User: The target is a CENP-V/GFA domain-containing protein from Burkholderiales.

Target sequence: MKPLLAGGCLCGAVHYSVKDEFIYALNCHCSNCRRATGSAFKPFAGIERDKLCITQGKDNLLIFGDERASHDVHCKTCGSLMFSVVRHGEFVHVTLGTLTDTPTIRPTAHIFVGSKAAWHAITDQLPQHEEFD

Starting nanobody binder, numbered sequentially along the chain: QWQLVESGGGLVQAGGSLRLSCTASGFTRRPSLMGWYRQTAGNEREWVALIFFSGLTYYADSVKGRFTISRDNAKNTVYLQMNSLKPEDTAVYYCTAVIASDRGRDEYYYWGQGTPVTVSS

Modelled complex:
Amino acid sequence: MKPLLAGGCLCGAVHYSVKDEFIYALNCHCSNCRRATGSAFKPFAGIERDKLCITQGKDNLLIFGDERASHDVHCKTCGSLMFSVVRHGEFVHVTLGTLTDTPTIRPTAHIFVGSKAAWHAITDQLPQHEEFD
Amino acid sequence: QWQLVESGGGLVQAGGSLRLSCTASGFTRRPSLMGWYRQTAGNEREWVALIFFSGLTYYADSVKGRFTISRDNAKNTVYLQMNSLKPEDTAVYYCTAVIASDRGRDEYYYWGQGTPVTVSS
Repeated sequence: MKPLLAGGCLCGAVHYSVKDEFIYALNCHCSNCRRATGSAFKPFAGIERDKLCITQGKDNLLIFGDERASHDVHCKTCGSLMFSVVRHGEFVHVTLGTLTDTPTIRPTAHIFVGSKAAWHAITDQLPQHEEFD
Repeated sequence: QWQLVESGGGLVQAGGSLRLSCTASGFTRRPSLMGWYRQTAGNEREWVALIFFSGLTYYADSVKGRFTISRDNAKNTVYLQMNSLKPEDTAVYYCTAVIASDRGRDEYYYWGQGTPVTVSS
């Protein structure tokens, strides 16, 4: 049985757990991800939705987007983007910075680098892809 | 007028192989993600394999090591090579395509009509 990883928002109102069974992890440089996080890119990991559980603060969520499609799940109080729900609720993309335990997976590539912030330099050796836009 | 056209399904003996194809046409933007789902009788659809435009691939645990997804970007076609087939692989296989919205957070999901695969024991 794989251990559960803990995560949560900045203010502590929302906590979640997720199995350490992520399928993929990527650094997304698209403009949507940059604006949603206020960052140069969004490091995220994908996993089946039923492997993530909100353990505290289920009534303190802010949903941004179309619930029938992809949408972002924020803490209503502090705004932390904890995860996004994709593919009609079948998968989640966990924003890695909101994990308080360290997952075993690591991002394997940068995607949408055609939209990379001009003020940010990628200094690692991971593959860079222009796709997914 | 967008289409996803699957082919390659059929009847096969256990241990055999099939290759499914899915060609996307009529999209104004290329799909960023394509993949295969399947539905067995009396069950919800389950994901099988995913491929990003970049070529990154991911597989459900039940098919890992037996199935291979690939794409030919020039033909806008995705393939699922299914080897070492088992009776429990019997399902209708659906091609999917995802086009990400460039103005919002929505992803638009498109589904093929499905191609039946029957694996006899």

Advisor: The structures and binding outcomes here are all predictions, with no experimental measurements behind them.

User: Does R105A leave the binder's affinity intact?

Advisor: Yes, predicted affinity is about the same. The swap trims a long, positive CDR3 side chain to a methyl group. Neither version has a reliable pose, so contacts cannot explain the tolerance. The starting design remains the template, the running best on which each candidate is built.

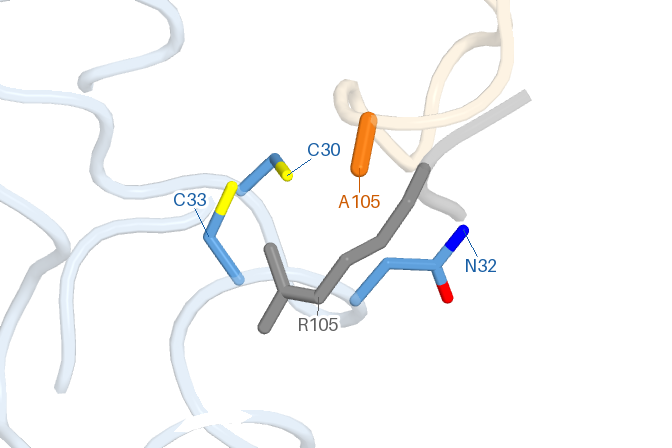
R105A near target C30, N32 and C33, with the old side chain gray, the new one orange and target residues blue. These views use one predicted model apiece and draw its polar contacts as dashes; a bond that most other predictions lack is treated as absent in the text.

User: Weaker or stronger: the binder with Y58R?

Advisor: Weaker, by prediction. An aromatic ring in CDR2 gives way to a flexible, charged side chain. Losing the ring may matter, but neither pose is certain enough to say. The template keeps Y58.

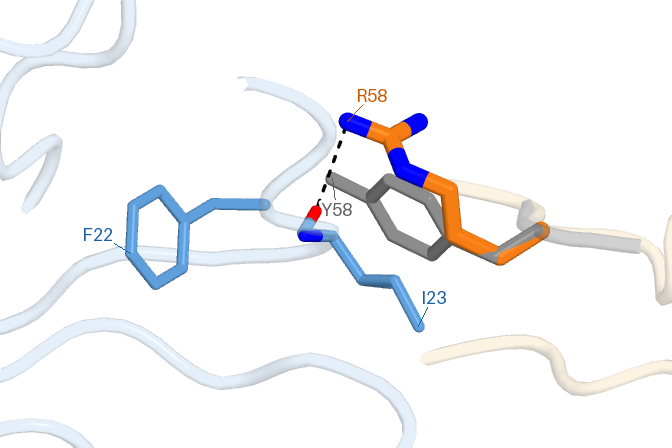
Y58R beside target F22 and I23.

User: Is the L33R candidate a stronger binder?

Advisor: No, it is predicted to be weaker and is dropped. Charge or extra length may be unwelcome in place of this CDR1 leucine, though there are no dependable contacts to confirm that.

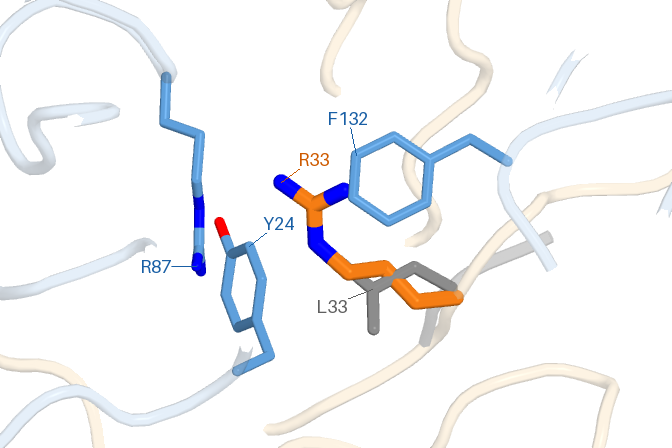
L33R with target Y24, R87 and F132.

User: How does binding shift, if at all, with R30Q, L33Q and Y58W?

Advisor: Predicted binding shifts downward, so the template stays. CDR1 trades a charge and a hydrophobic side chain for two amides, while CDR2 gains a larger ring. With three swaps and no trustworthy pose, the cause is unresolved.

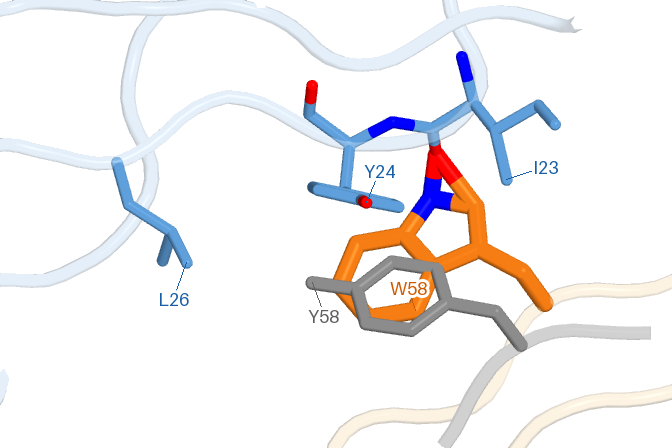
Y58W near target I23, Y24 and L26.

User: What happens to affinity when L33T is introduced?

Advisor: Computed affinity holds roughly steady, and the template keeps L33. Compact threonine is tolerated where arginine is not, suggesting that this CDR1 position accepts mild polarity more readily than a long, charged side chain. The pose remains uncertain.

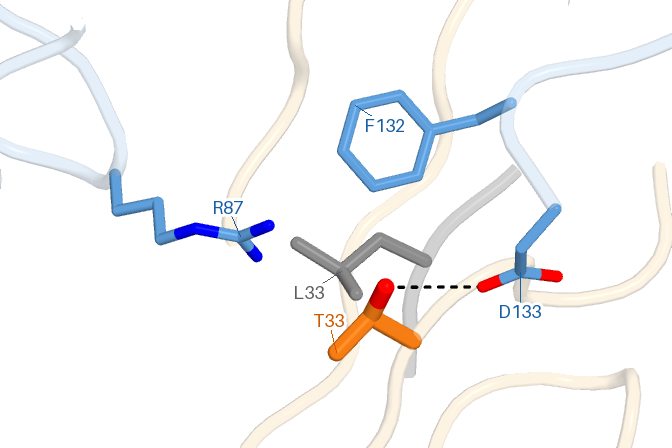
L33T with target R87, F132 and D133.

User: Do S101Y and R103G together enhance binding?

Advisor: Yes, they greatly enhance predicted binding, and this candidate becomes the template. A well-defined pose emerges, with the backbone of binder G103 hydrogen-bonding to target K42 and H93. Binder Y101, also in CDR3, only grazes target C30 and F112. Removing the bulky arginine plausibly lets the loop settle against the target, although neither swap is tested alone.

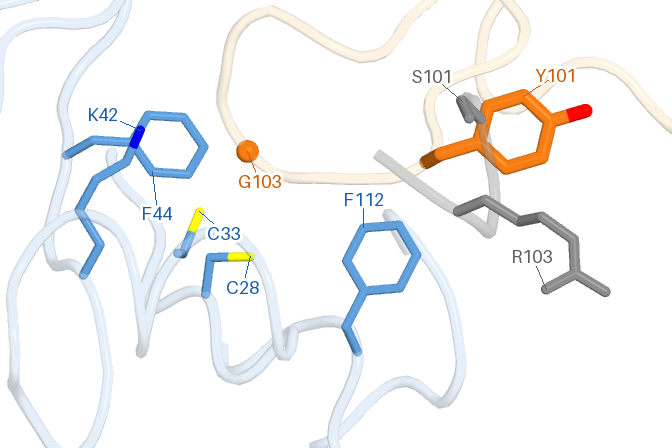
R103G and S101Y among target C28, C33, K42, F44 and F112.

User: Do R30A and R105G leave affinity intact?

Advisor: No, predicted affinity drops sharply, and both arginines stay. In CDR1, R30A removes a salt bridge to target E131. Binder R105 lies against target F64, S70, H71 and D72, with a backbone hydrogen bond to D72, whereas glycine merely brushes target N32 and S70. The pose also moves, and binder D102 loses its hold on target N32. Either swap could be responsible.

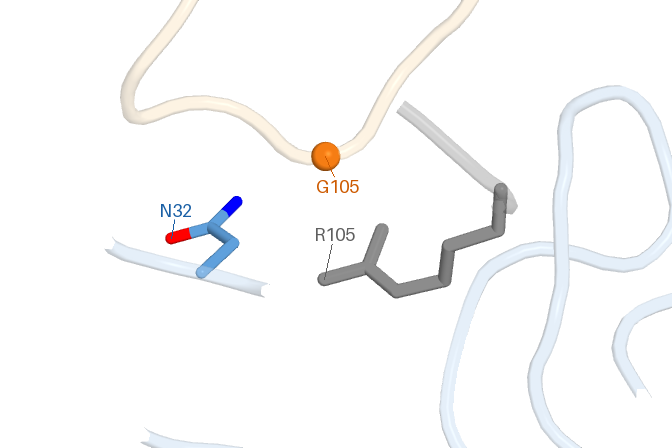
R105G near target N32, with the old binder overlaid on the new pose.

User: Weaker or stronger: the binder with R29G, G55N and E107H?

Advisor: Much weaker in the prediction, so the template stands. There, R29 in CDR1 forms a salt bridge with target E131, while G55 in CDR2 makes no lasting contact. Binder E107 in CDR3 hydrogen-bonds to target S70 and the R87 backbone and pairs with the R87 charge. The candidate has no reliable pose, perhaps because it gives up two complementary charges.

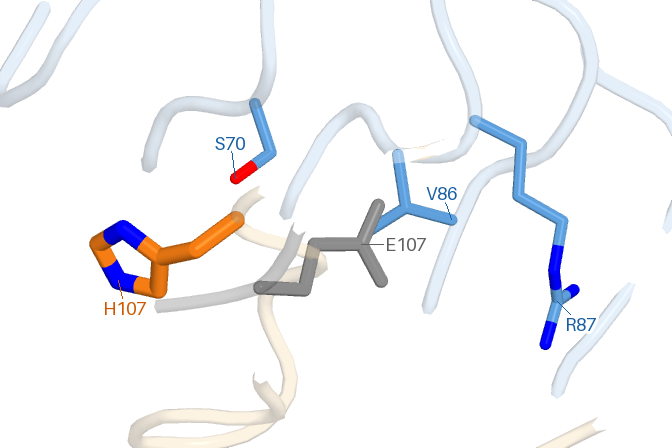
E107H with target S70, V86 and R87.

User: Is the candidate with R30P and Y109Q a stronger binder?

Advisor: No, it is predicted to be far weaker and is set aside. Proline removes the salt bridge from binder R30 to target E131 and may constrain CDR1. In CDR3, Y109 rests against target R87 and H88; glutamine still meets R87 and hydrogen-bonds to the H88 backbone. That bond apparently cannot offset the combined changes.

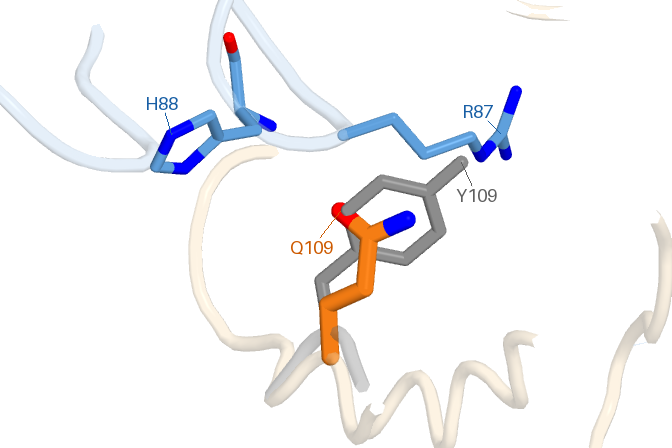
Y109Q beside target R87 and H88.

User: How does binding shift, if at all, with L33I, F53R and Y101R?

Advisor: It shifts upward in the prediction, and all three swaps enter the template. Binder I33 sits against target F132, which leucine only skims. In CDR2, F53 hardly reaches target D133, but R53 makes a backbone hydrogen bond to it and a salt bridge to target E131. Binder position 101 stays peripheral.

Elsewhere, binder Y109 gains a hydrogen bond to target E90, while binder R30 and E107 lose their salt bridges. A better match to the target's acidic, aromatic tail may explain the net gain.

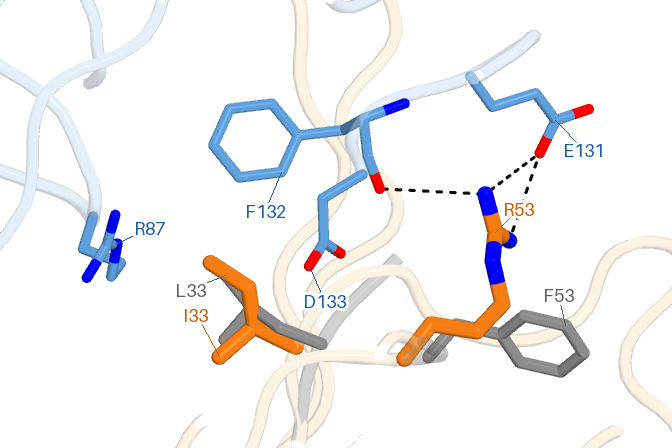
F53R and L33I with target R87, E131, F132 and D133.

User: What happens to affinity with S54W, G103I and Y109H?

Advisor: Modelled affinity falls, and the template is unchanged. In CDR2, S54W exchanges a hydrogen bond to target D133 for packing against target I111, H129 and F132. Binder I103 meets target H93 and F112 but lacks glycine's backbone bonds. Binder H109 hydrogen-bonds to target R87 but gives up H88 and E90. The pose shifts too, suggesting that the added bulk displaces useful polar contacts.

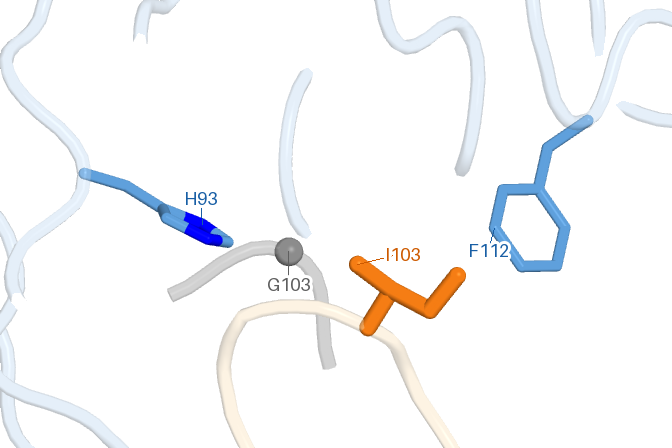
G103I near target H93 and F112, with the old binder overlaid on the new pose.

User: Do F52N and D102R enhance binding?

Advisor: No, they greatly reduce predicted binding, and neither is kept. In the template, F52 of CDR2 nestles against target Y24, F132 and D133, while D102 of CDR3 contacts target C30 and hydrogen-bonds to N32. Losing the ring or reversing the charge could undo these contacts, but the candidate cannot be placed reliably.

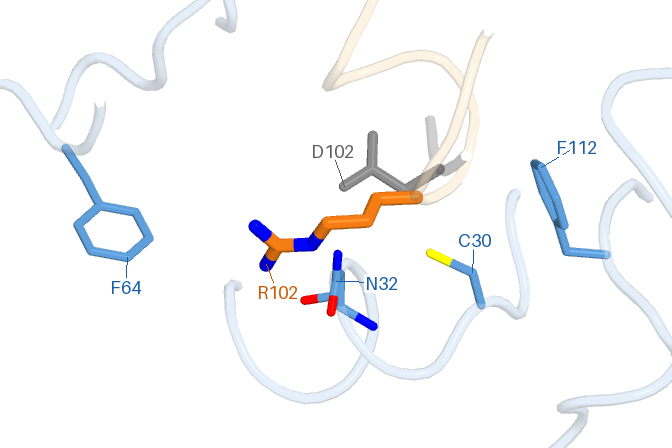
D102R overlaid on the earlier pose, with target C30, N32, F64 and F112.

User: Does L56K leave affinity intact?

Advisor: Predicted affinity actually increases, and K56 joins the template. Leucine at this CDR2 position has no stable partner, whereas lysine forms a salt bridge with target D133 and a hydrogen bond with target T108. Binder S54 adds a backbone-to-backbone bond with D133, although binder R53 loses some packing against target E131. This single swap earns the credit, probably by bringing a positive charge to the target's acidic end.

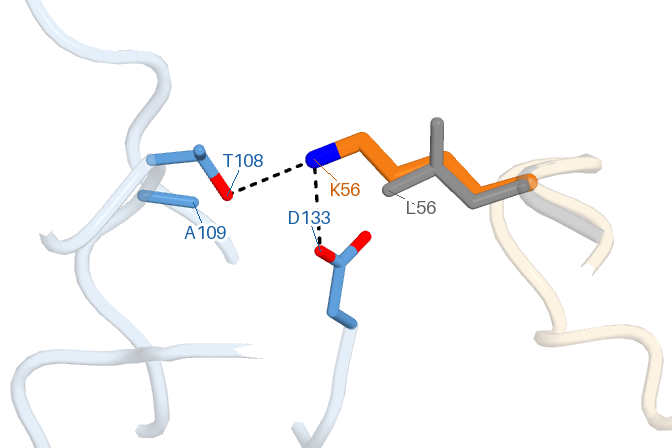
L56K with target T108, A109 and D133.

User: Weaker or stronger: the binder with G103Y and R105K?

Advisor: Far weaker, as computed, so neither CDR3 swap is retained. The template's G103 bonds to target K42 and H93, and its R105 spans target F64, G65 and S70 through D72. The candidate has no convincing pose. Tyrosine may crowd a close backbone approach, consistent with the poorer designs carrying arginine or isoleucine there, but the lysine could contribute too.

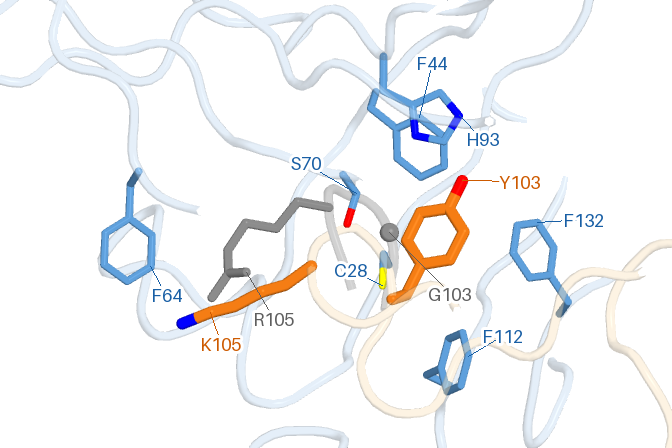
G103Y and R105K among target F44, F64, S70, H93 and F112.

User: Is the candidate with D102E and R105Y a stronger binder?

Advisor: No, it is expected to be weaker, and the template stays. The longer binder E102 reaches target F112 but loses the hydrogen bond to target N32. Binder Y105 hydrogen-bonds to target D72 while leaving F64, G65 and H71. Although binder D106 gains bonds to target S70, binder G103 loses both backbone bonds and R29 its salt bridge. Even a charge-preserving swap may help unsettle this loop.

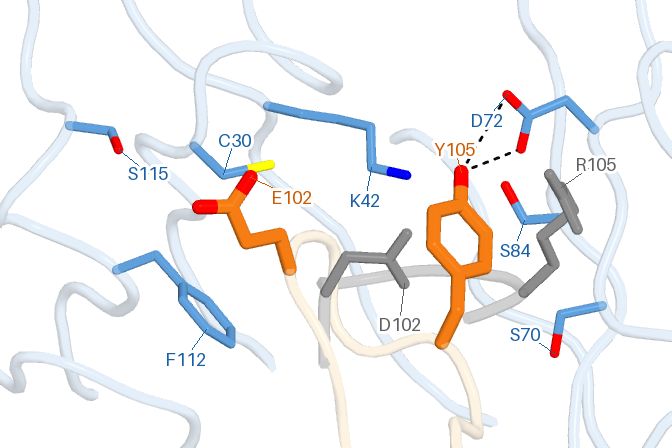
R105Y and D102E with target C30, S70, D72, S84 and F112.

User: How does binding shift, if at all, with I33L, R53K and R101K?

Advisor: It shifts downward by prediction, so these conservative swaps are discarded. Binder L33 has only glancing contact with target F132, where isoleucine packs steadily. Binder K53 preserves the salt bridge to target E131, and K101 grazes target F112 as arginine does. Looser packing at position 33 is a possible cause, but the contacts explain little else.

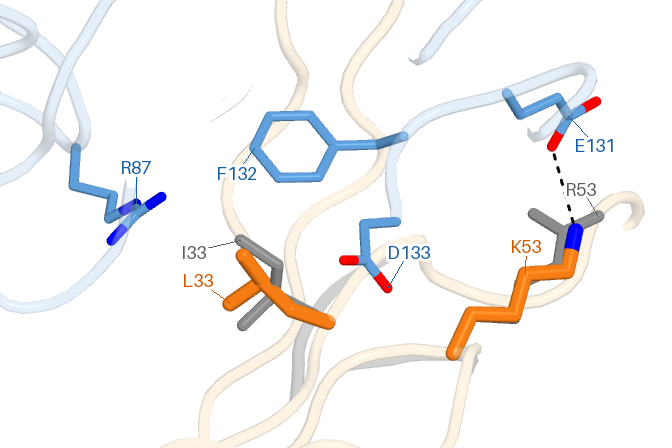
R53K and I33L beside target R87, E131, F132 and D133.

User: What happens to affinity with D102Y, D106K and E107D?

Advisor: Predicted affinity falls steeply, leaving the template in place. Among these CDR3 swaps, tyrosine replaces the aspartate that bonds to target N32, and lysine reverses a charge that only brushes N32. Shortening binder E107 may put target S70 and R87 out of reach. With no dependable pose for the candidate, the cause remains conjecture.

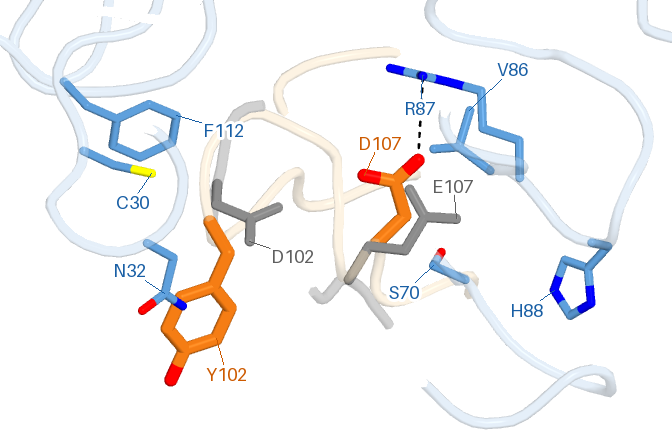
D102Y and E107D with target C30, N32, S70, V86 and R87.

User: Do R53K, G104W and Y109H enhance binding?

Advisor: No, they reduce modelled binding severely, and none is kept. Binder K53 still pairs with target E131, but H109 loses target H88 and E90. In CDR3, G104 lightly touches target C33, K42, D72, S84, V86 and H93, while tryptophan presses against target F44, H93 and F132. Binder K56 also loses its bonds to target T108 and D133. The large ring may disturb the wider fit, though its effect is not isolated.

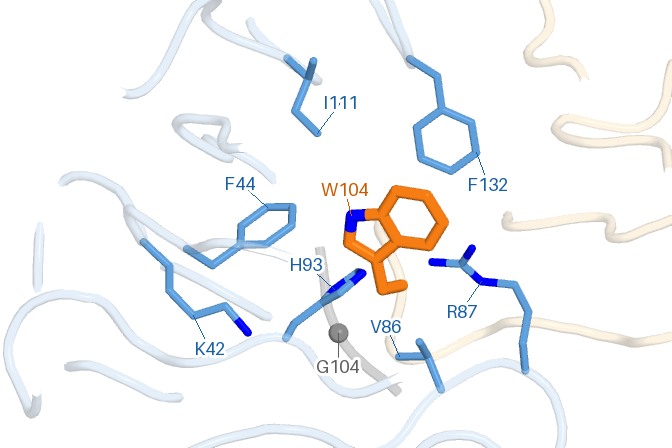
G104W among target K42, F44, V86, H93 and F132.

User: Which design is best overall?

Advisor: The template carrying L33I, F53R, L56K, S101R and R103G ranks highest, with a confidently modelled interface and far better predicted binding than the start.

Its sequence: QWQLVESGGGLVQAGGSLRLSCTASGFTRRPSIMGWYRQTAGNEREWVALIFRSGKTYYADSVKGRFTISRDNAKNTVYLQMNSLKPEDTAVYYCTAVIARDGGRDEYYYWGQGTPVTVSS

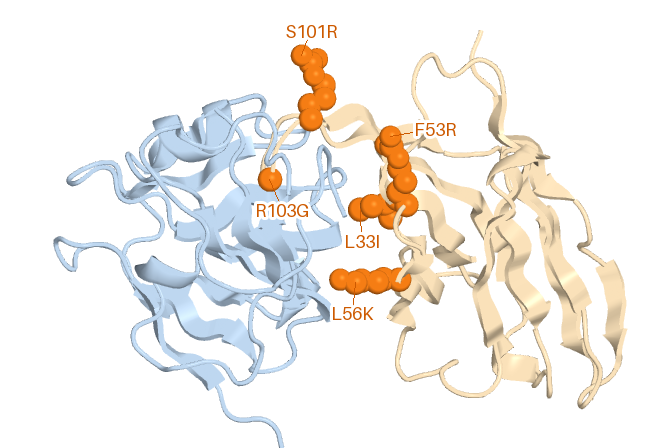
The whole final complex, with the target pale blue, the binder pale orange and side chains that differ from the start as orange spheres.

User: What does this target want from a binder?

Advisor: The predictions favor positive charges around the target's acidic tail: binder R29 and R53 at E131, and K56 at D133, supported by the small hydrogen-bonding S54. Target F132 suits nonpolar packing from binder I33, F52 and A100. Of the gains, only K56 is isolated by a single swap.

In CDR3, they favor glycine at 103 for backbone bonds to target K42 and H93, with another glycine at 104. Binder D102 supplies a short acid for target N32, E107 a longer one for target S70 and the R87 backbone, and R105 an extended side chain along target F64 and S70 through D72. Aromatics complete the interface, with binder Y109 and framework Y37 bonding to target E90, framework W47 to target E48, and binder Y58 covering target I23 and Y24.

The predictions disfavor arginine at binder positions 33 and 58. On the evidence of combined swaps, they also discourage bulk at 103 or 104, replacing F52, R105 or Y109, and changing the length or charge of the acids at 102 and 107.